An arginine in the loop at the very end of the target offers a binder both a long, positively charged side chain and a stretch of backbone for hydrogen bonding. The target is the small ribosomal subunit protein uS15 from Alphaproteobacteria, and the binder is a nanobody. The structures and binding effects described here are all computational predictions, not measurements.

Target sequence: MSVTKERKSELIKEYKTTEQDNGGSAASQVAVLTERIRNLTEHMKNNHKDLHSRRGLTQMVNRRKKLLAYIKKNSVSEYEELIKKLGLRK

Starting nanobody: QVKLEESGGGSVQAGGSLRLSCAASGHTFSIYSMGWFRQVPGKEREGVARIGLFLDEIWYADSVRDRFTISQDNAKNTVYLQMNSLKLEDTAIYYCTLYDILSVEDDEEPLVWGQGTQVTVSS

Numbering runs sequentially along each chain and follows no antibody scheme. At the start, the nanobody's CDR3 met the target's tail, with Asp100 forming a salt bridge to that arginine, Arg89. Ile31 in CDR1 lay against the target's Leu57, while Phe54 and Leu55 in CDR2 touched its Met44, Arg54 and Thr58. Each candidate carried replacements in the nanobody and was compared with the baseline, the best design up to that point.

## Candidate 1

With Ser103Tyr and Val104Ser in CDR3, predicted binding was reduced. No reliable pose emerged. Ser103 had only grazed the target, whereas Val104 had rested against its Leu68, Leu88 and Lys90 and formed a backbone hydrogen bond with its Arg89. Serine would offer those leucines little nonpolar surface, although the pairing left the cause uncertain.

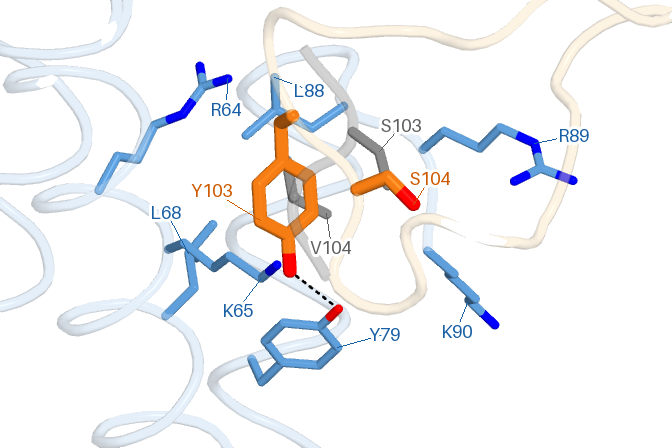
Ser103Tyr and Val104Ser near the target's Leu68, Leu88 and Arg89, with old side chains in gray, new ones in orange and target residues in blue. The close-ups each come from a single predicted structure, whose polar contacts are dashed; the text follows the consensus of the predictions, so the two can differ.

## Candidate 2

Leu102Asp was predicted to improve binding. The leucine had made a backbone hydrogen bond to the target's Arg64. In a shifted pose, the aspartate formed a salt bridge with the target's Arg38, touched Leu88 and bonded backbone to backbone with Arg89. The binder's Tyr32, Phe54 and Ile101 also gained contacts with the target's Val61, Leu57 and Ile37, respectively. A carboxylate probably suited these arginine-rich surroundings better than a hydrocarbon did. This candidate became the baseline.

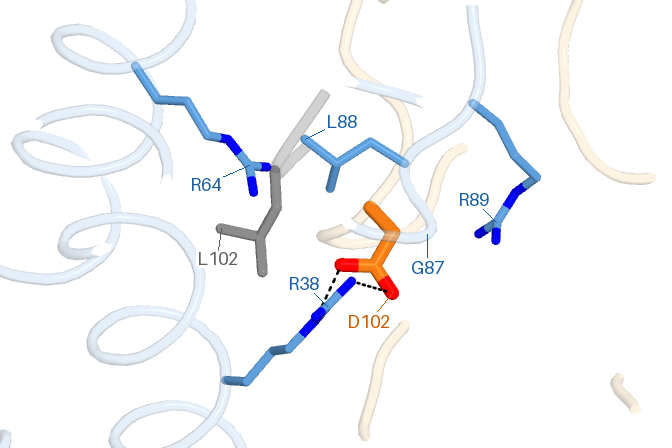
Leu102Asp near the target's Arg38, Arg64 and Arg89, with the old binder laid onto the new pose.

## Candidate 3

The candidate carrying Ile101Ser and Ser103Gly was expected to be a much weaker binder. It could not be placed with confidence. Ile101 had lain against the target's Ile37, Arg38 and Thr41, its backbone bonded to Arg64, while Ser103 had merely brushed Arg89. Lost nonpolar contact and a looser loop were both plausible causes.

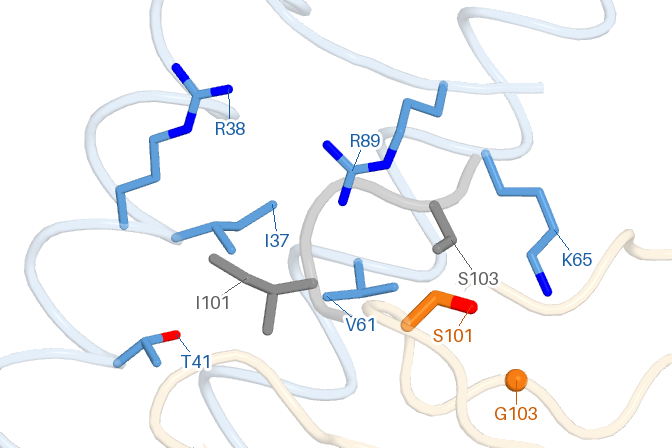
Ile101Ser and Ser103Gly laid onto the baseline pose, near the target's Ile37, Arg38 and Arg89.

## Candidate 4

Tyr32Met in CDR1, together with Asp106Asn in CDR3, was expected to hurt. The methionine kept the tyrosine's contact with the target's Val61 and also reached Leu57 and Thr58. The neutral asparagine, however, made no lasting contact where Asp106 had formed a salt bridge with the target's Lys65. Losing that charge pair may have outweighed the added packing, but neither replacement was tested alone.

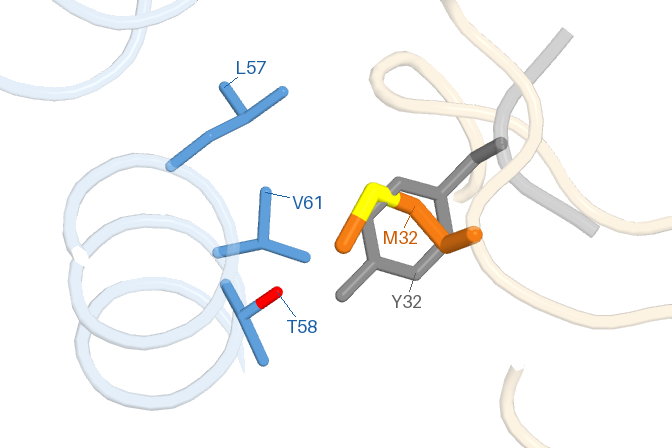
Tyr32Met beside the target's Leu57, Thr58 and Val61.

## Candidate 5

On its own, Ser103Tyr was predicted to impair binding. The ring lay against the target's Arg89, which the serine had scarcely reached, and the binder's Ile101 traded contact with the target's Arg38 for Leu57. The extra contact brought no net benefit, perhaps because the bulky ring disturbed the seating of the loop.

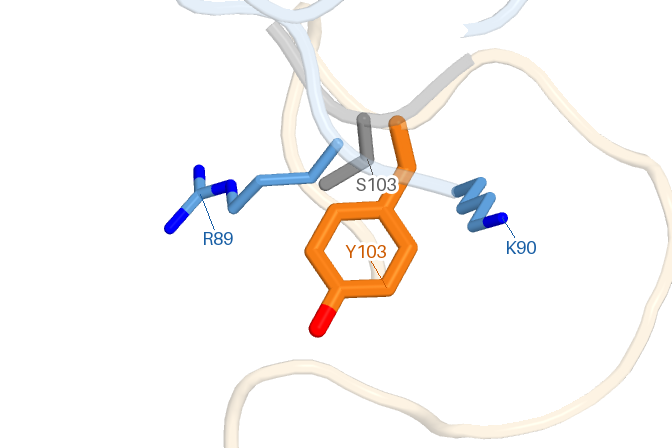
Ser103Tyr beside the target's Arg89 and Lys90.

## Candidate 6

Ser103Gly alone sharply reduced predicted binding. The binder's placement became uncertain, which the serine's faint contact with the target's Arg89 could not explain. Glycine lets a backbone adopt many more conformations, so serine may have helped to hold CDR3 in shape. This replacement could by itself have accounted for the result of candidate 3.

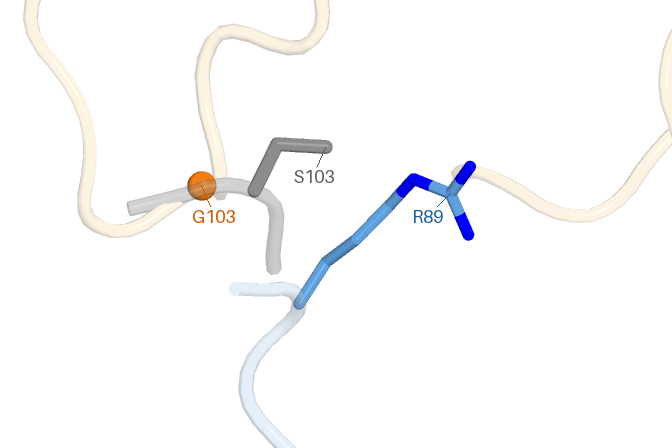
Ser103Gly beside the target's Arg89.

## Candidate 7

After Asp102Glu, predicted binding was essentially unchanged. Glutamate preserved the salt bridge with the target's Arg38 and the backbone bond with Arg89, but no longer touched Leu88. Elsewhere, the binder gained contacts with the target's Lys65 and Leu57 and lost others with Met44, Ile37 and Arg38. Charge appeared to matter more here than exact length. The baseline kept its aspartate.

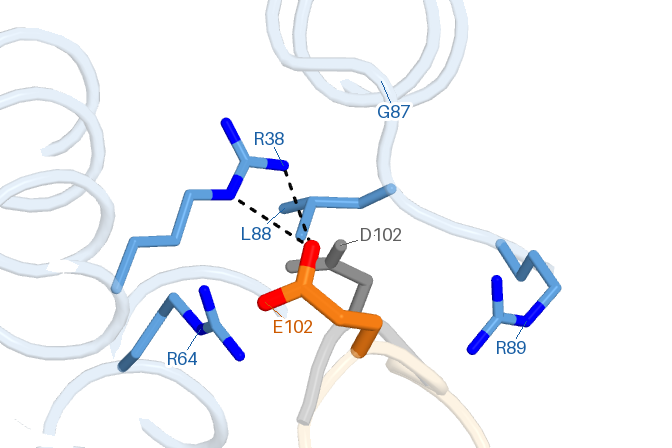
Asp102Glu among the target's Arg38, Arg64, Leu88 and Arg89.

## Candidate 8

Val104Trp combined with Glu105Lys was predicted to impair binding severely. No dependable model of the complex resulted. Val104 had fitted against the target's Leu68 and Leu88, where tryptophan might be too large. Glu105 had formed a salt bridge with the target's Lys72 and a hydrogen bond to Tyr79, and had touched Lys90, so a lysine there would face like charges. Either replacement could have contributed.

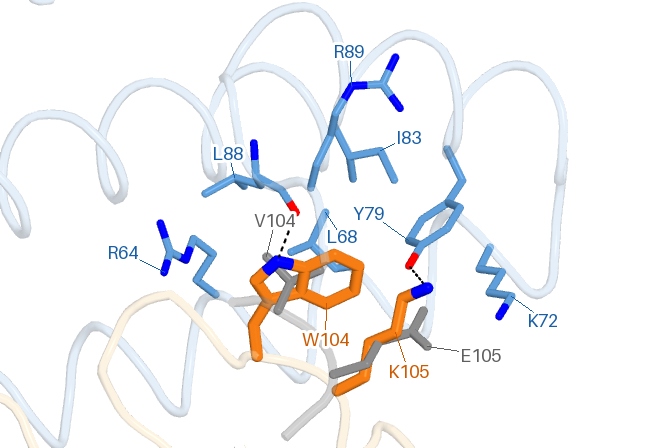
Val104Trp and Glu105Lys near the target's Leu68, Lys72, Tyr79 and Leu88.

## Candidate 9

Ile101Leu gave what was expected to be a weaker binder. Its pose was too uncertain to interpret. Leucine is as large as isoleucine and similarly hydrophobic, but branches farther from the backbone. The fit against the target's Ile37, Arg38 and Thr41 therefore seemed to depend on shape as well as nonpolar character.

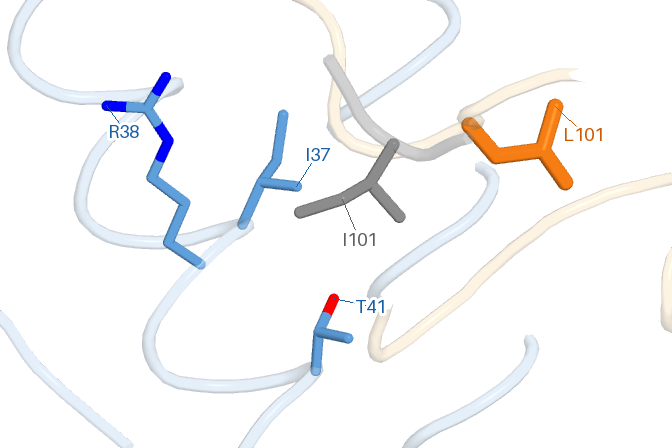
Ile101Leu laid onto the baseline pose, beside the target's Ile37, Arg38 and Thr41.

## Candidate 10

Asp100Glu was expected to hurt considerably. The aspartate had formed a salt bridge with the target's Arg89, and with glutamate no convincing pose was found. Because the charge was the same, the added methylene group may have misplaced the carboxylate or strained the loop. An exchange tolerated at binder position 102 was thus costly only two residues away.

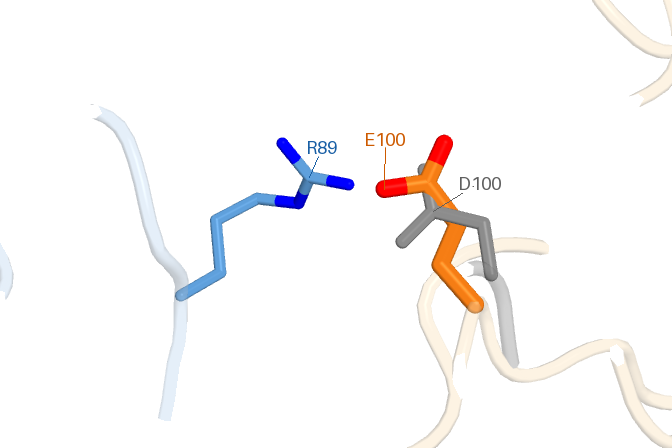
Asp100Glu laid onto the baseline pose, beside the target's Arg89.

## Candidate 11

Predicted binding was reduced by Glu105Lys alone. The complex could not be modelled reliably. Lysine could not reproduce the salt bridge with the target's Lys72, and would probably be repelled by both Lys72 and Lys90. The loss was smaller than in candidate 8, suggesting that the tryptophan there had added a penalty of its own.

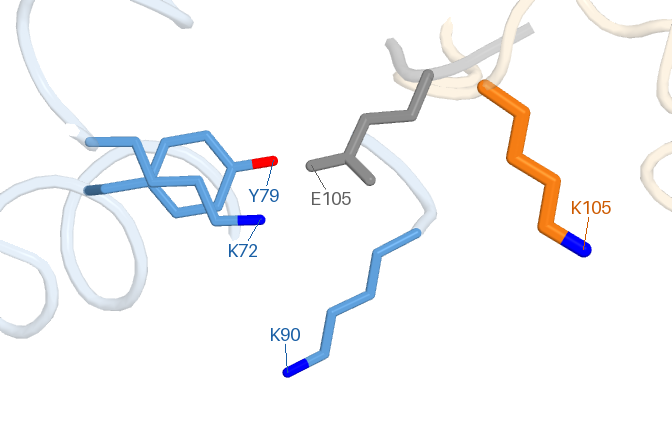
Glu105Lys near the target's Lys72, Tyr79 and Lys90.

## Candidate 12

With Ile31Phe in CDR1 and Glu108Gly in CDR3, the nanobody was expected to be a stronger binder. Neither position had held a steady contact in the baseline, and afterward Phe31 still had none while Gly108 only skimmed the target's Lys90. The main differences lay elsewhere. The binder's Asp102 added a salt bridge with the target's Arg64, and Ile101 gained Leu57 and Val61 while leaving Arg38. The binder's Phe54 lost touch with the target's Met44. The benefit was probably indirect and could not be assigned to either replacement. Both entered the baseline.

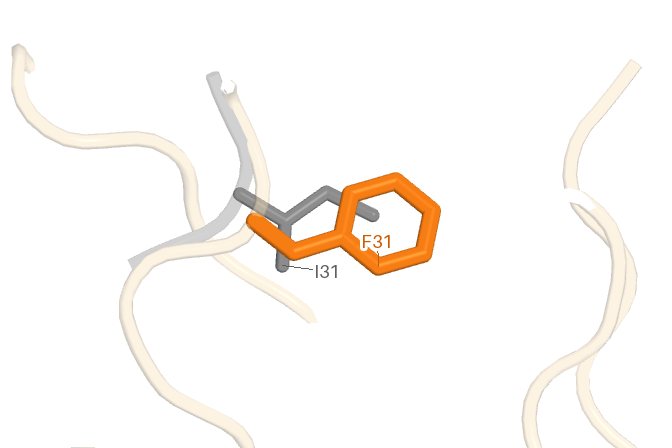
Ile31Phe, with no target residue close enough to be drawn.

## Candidate 13

Ile101Ser, now made alone, was predicted to impair binding greatly. No trustworthy pose remained. The isoleucine had sat against the target's Ile37, Leu57 and Val61, a hydrophobic patch that a small, polar serine would cover poorly. Together with the leucine result, this suggested a need for both nonpolar bulk and a particular shape.

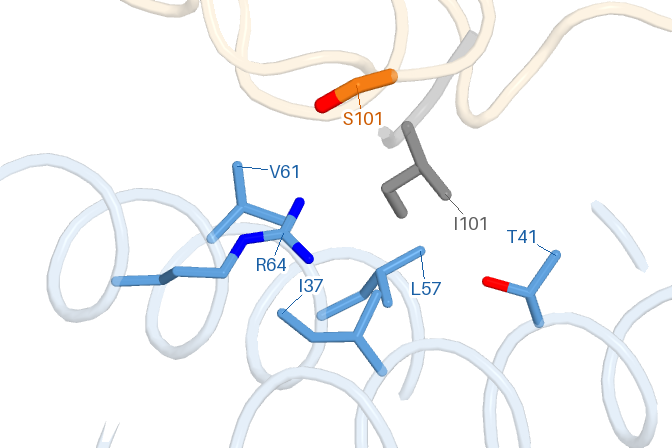
Ile101Ser laid onto the baseline pose, near the target's Ile37, Leu57 and Val61.

## Candidate 14

Phe29Ile in CDR1 and Ser103Pro in CDR3 together left predicted binding much reduced. The binder had no well-defined position. Phe29 had touched the target's His48, and Ser103 had been at the fringe of Arg89. Proline restricts the backbone and might have distorted the stretch that bonded to Arg89, although its effect was not isolated.

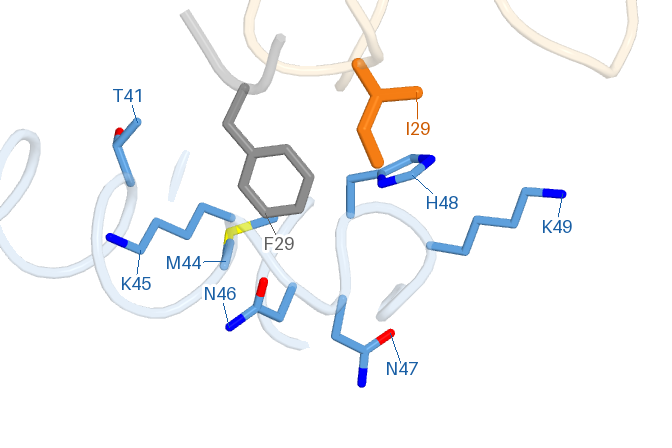
Phe29Ile laid onto the baseline pose, near the target's Met44 and His48.

## Candidate 15

The CDR3 pair Glu105Phe and Glu109Gln was expected to hurt badly. The modelled arrangement was unreliable. Phenylalanine could supply neither Glu105's salt bridge with the target's Lys72 nor its hydrogen bond to Tyr79. Glu109 had bonded to the target's Lys90 through the backbone, which glutamine could in principle still do. Both replacements removed negative charge near a basic surface, and their effects could not be separated.

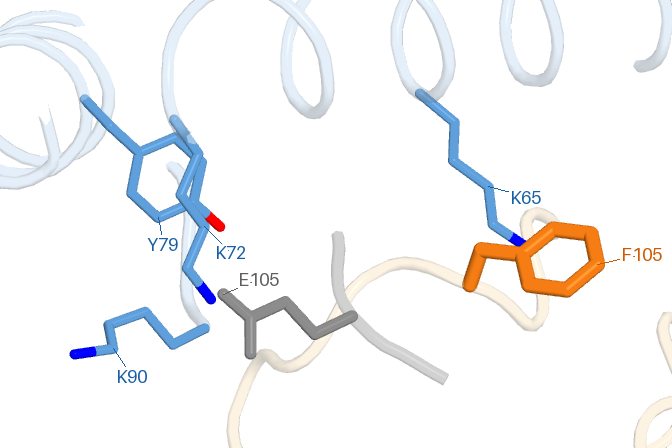
Glu105Phe laid onto the baseline pose, near the target's Lys72, Tyr79 and Lys90.

## Candidate 16

Asp102Ile was predicted to impair binding. Isoleucine kept the contact with the target's Leu88 and the backbone bond with Arg89, and also leaned against that arginine, to which the binder's Ser103 gained a hydrogen bond. The salt bridges with the target's Arg38 and Arg64 disappeared, however, and the new contacts apparently did not compensate. This agreed with the earlier preference for an acid over leucine.

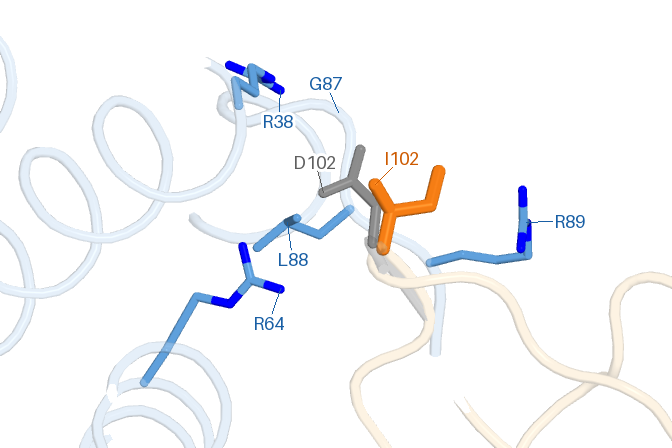
Asp102Ile among the target's Arg38, Arg64, Leu88 and Arg89.

## Candidate 17

Asp102Leu with Ser103Tyr produced what was expected to be a far weaker binder. No pose could be assigned with confidence. Leucine removed the carboxylate that had paired with the target's Arg38 and Arg64, and tyrosine added bulk beside Arg89. Each residue had been the less favored choice in an earlier comparison, so both probably contributed.

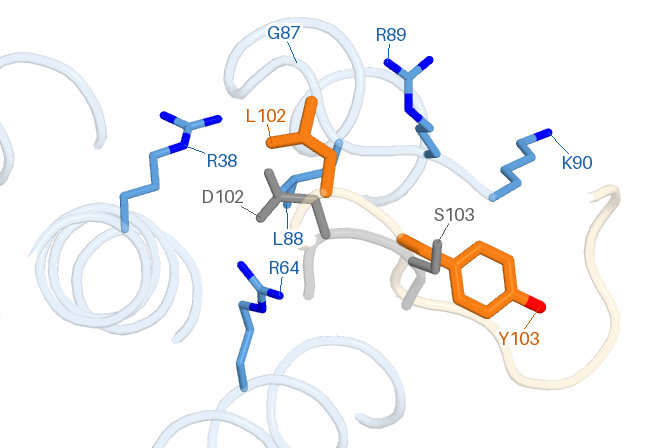
Asp102Leu and Ser103Tyr near the target's Arg38, Arg64 and Arg89.

## Candidate 18

With Phe29Asp in CDR1 and Phe54Leu in CDR2, predicted binding was improved. Asp29 made no persistent contact where the phenylalanine had touched the target's His48. The binder's Leu54 stayed against the target's Arg54 but no longer reached its Leu57. Meanwhile, the binder's Glu57 settled against the target's Thr58 and formed a hydrogen bond to it. A smaller side chain may have let CDR2 reseat, or the added negative charge may have suited this basic target, but neither replacement was tested separately. Both were retained.

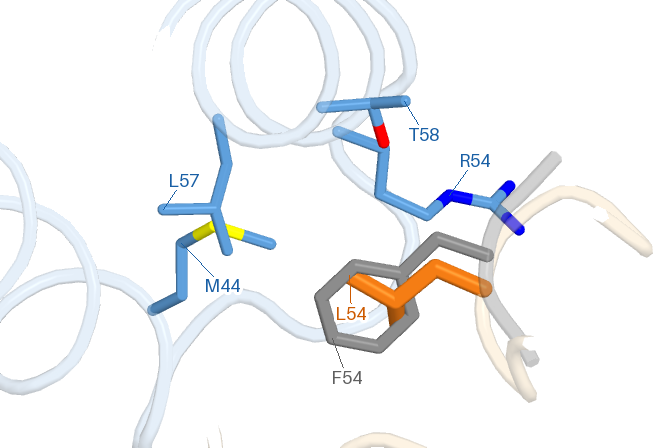
Phe54Leu near the target's Met44, Arg54, Leu57 and Thr58.

## What the predictions favored

Candidate 18 was the best design overall, carrying Phe29Asp, Ile31Phe, Phe54Leu, Leu102Asp and Glu108Gly. It was expected to be a much stronger binder than the starting nanobody, although its interface was modelled with only moderate confidence.

Final nanobody: QVKLEESGGGSVQAGGSLRLSCAASGHTDSFYSMGWFRQVPGKEREGVARIGLLLDEIWYADSVRDRFTISQDNAKNTVYLQMNSLKLEDTAIYYCTLYDIDSVEDDGEPLVWGQGTQVTVSS

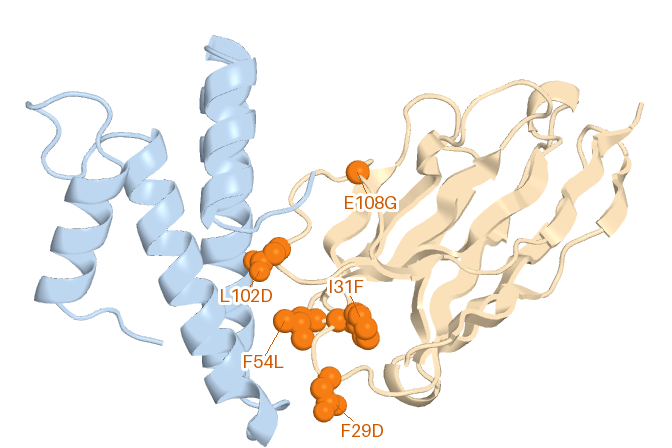
The final complex, with the target in pale blue, the binder in pale orange and side chains that differ from the start as orange spheres.

The predictions favored an acidic CDR3 laid along the target's basic residues. Binder position 100 needed the short reach of aspartate toward the target's Arg89. Position 102, facing the target's Arg38 and Arg64, was best as an acid, with aspartate and glutamate about equal when compared. Glu105 suited the target's Lys72 and Tyr79, and Asp106 paired with its Lys65, though that pairing was never tested alone.

Nonpolar contact came from the binder's Ile101 against the target's Ile37, Leu57 and Val61, and from Val104 against its Leu68 and Leu88. Backbone hydrogen bonds tied binder positions 102 and 104 to the target's Arg89, and position 109 to its Lys90. Outside CDR3, the binder's Tyr32 met the target's Val61, while its Leu54, Leu55 and Glu57 covered the target's Arg54, Arg55 and Thr58.

The replacements to avoid, on these predictions, were leucine or serine at binder position 101, glutamate at 100, a hydrophobic side chain at 102 and a positive charge at 105. Position 103 was best left as serine despite its slight contact, since both added bulk and added flexibility were disfavored.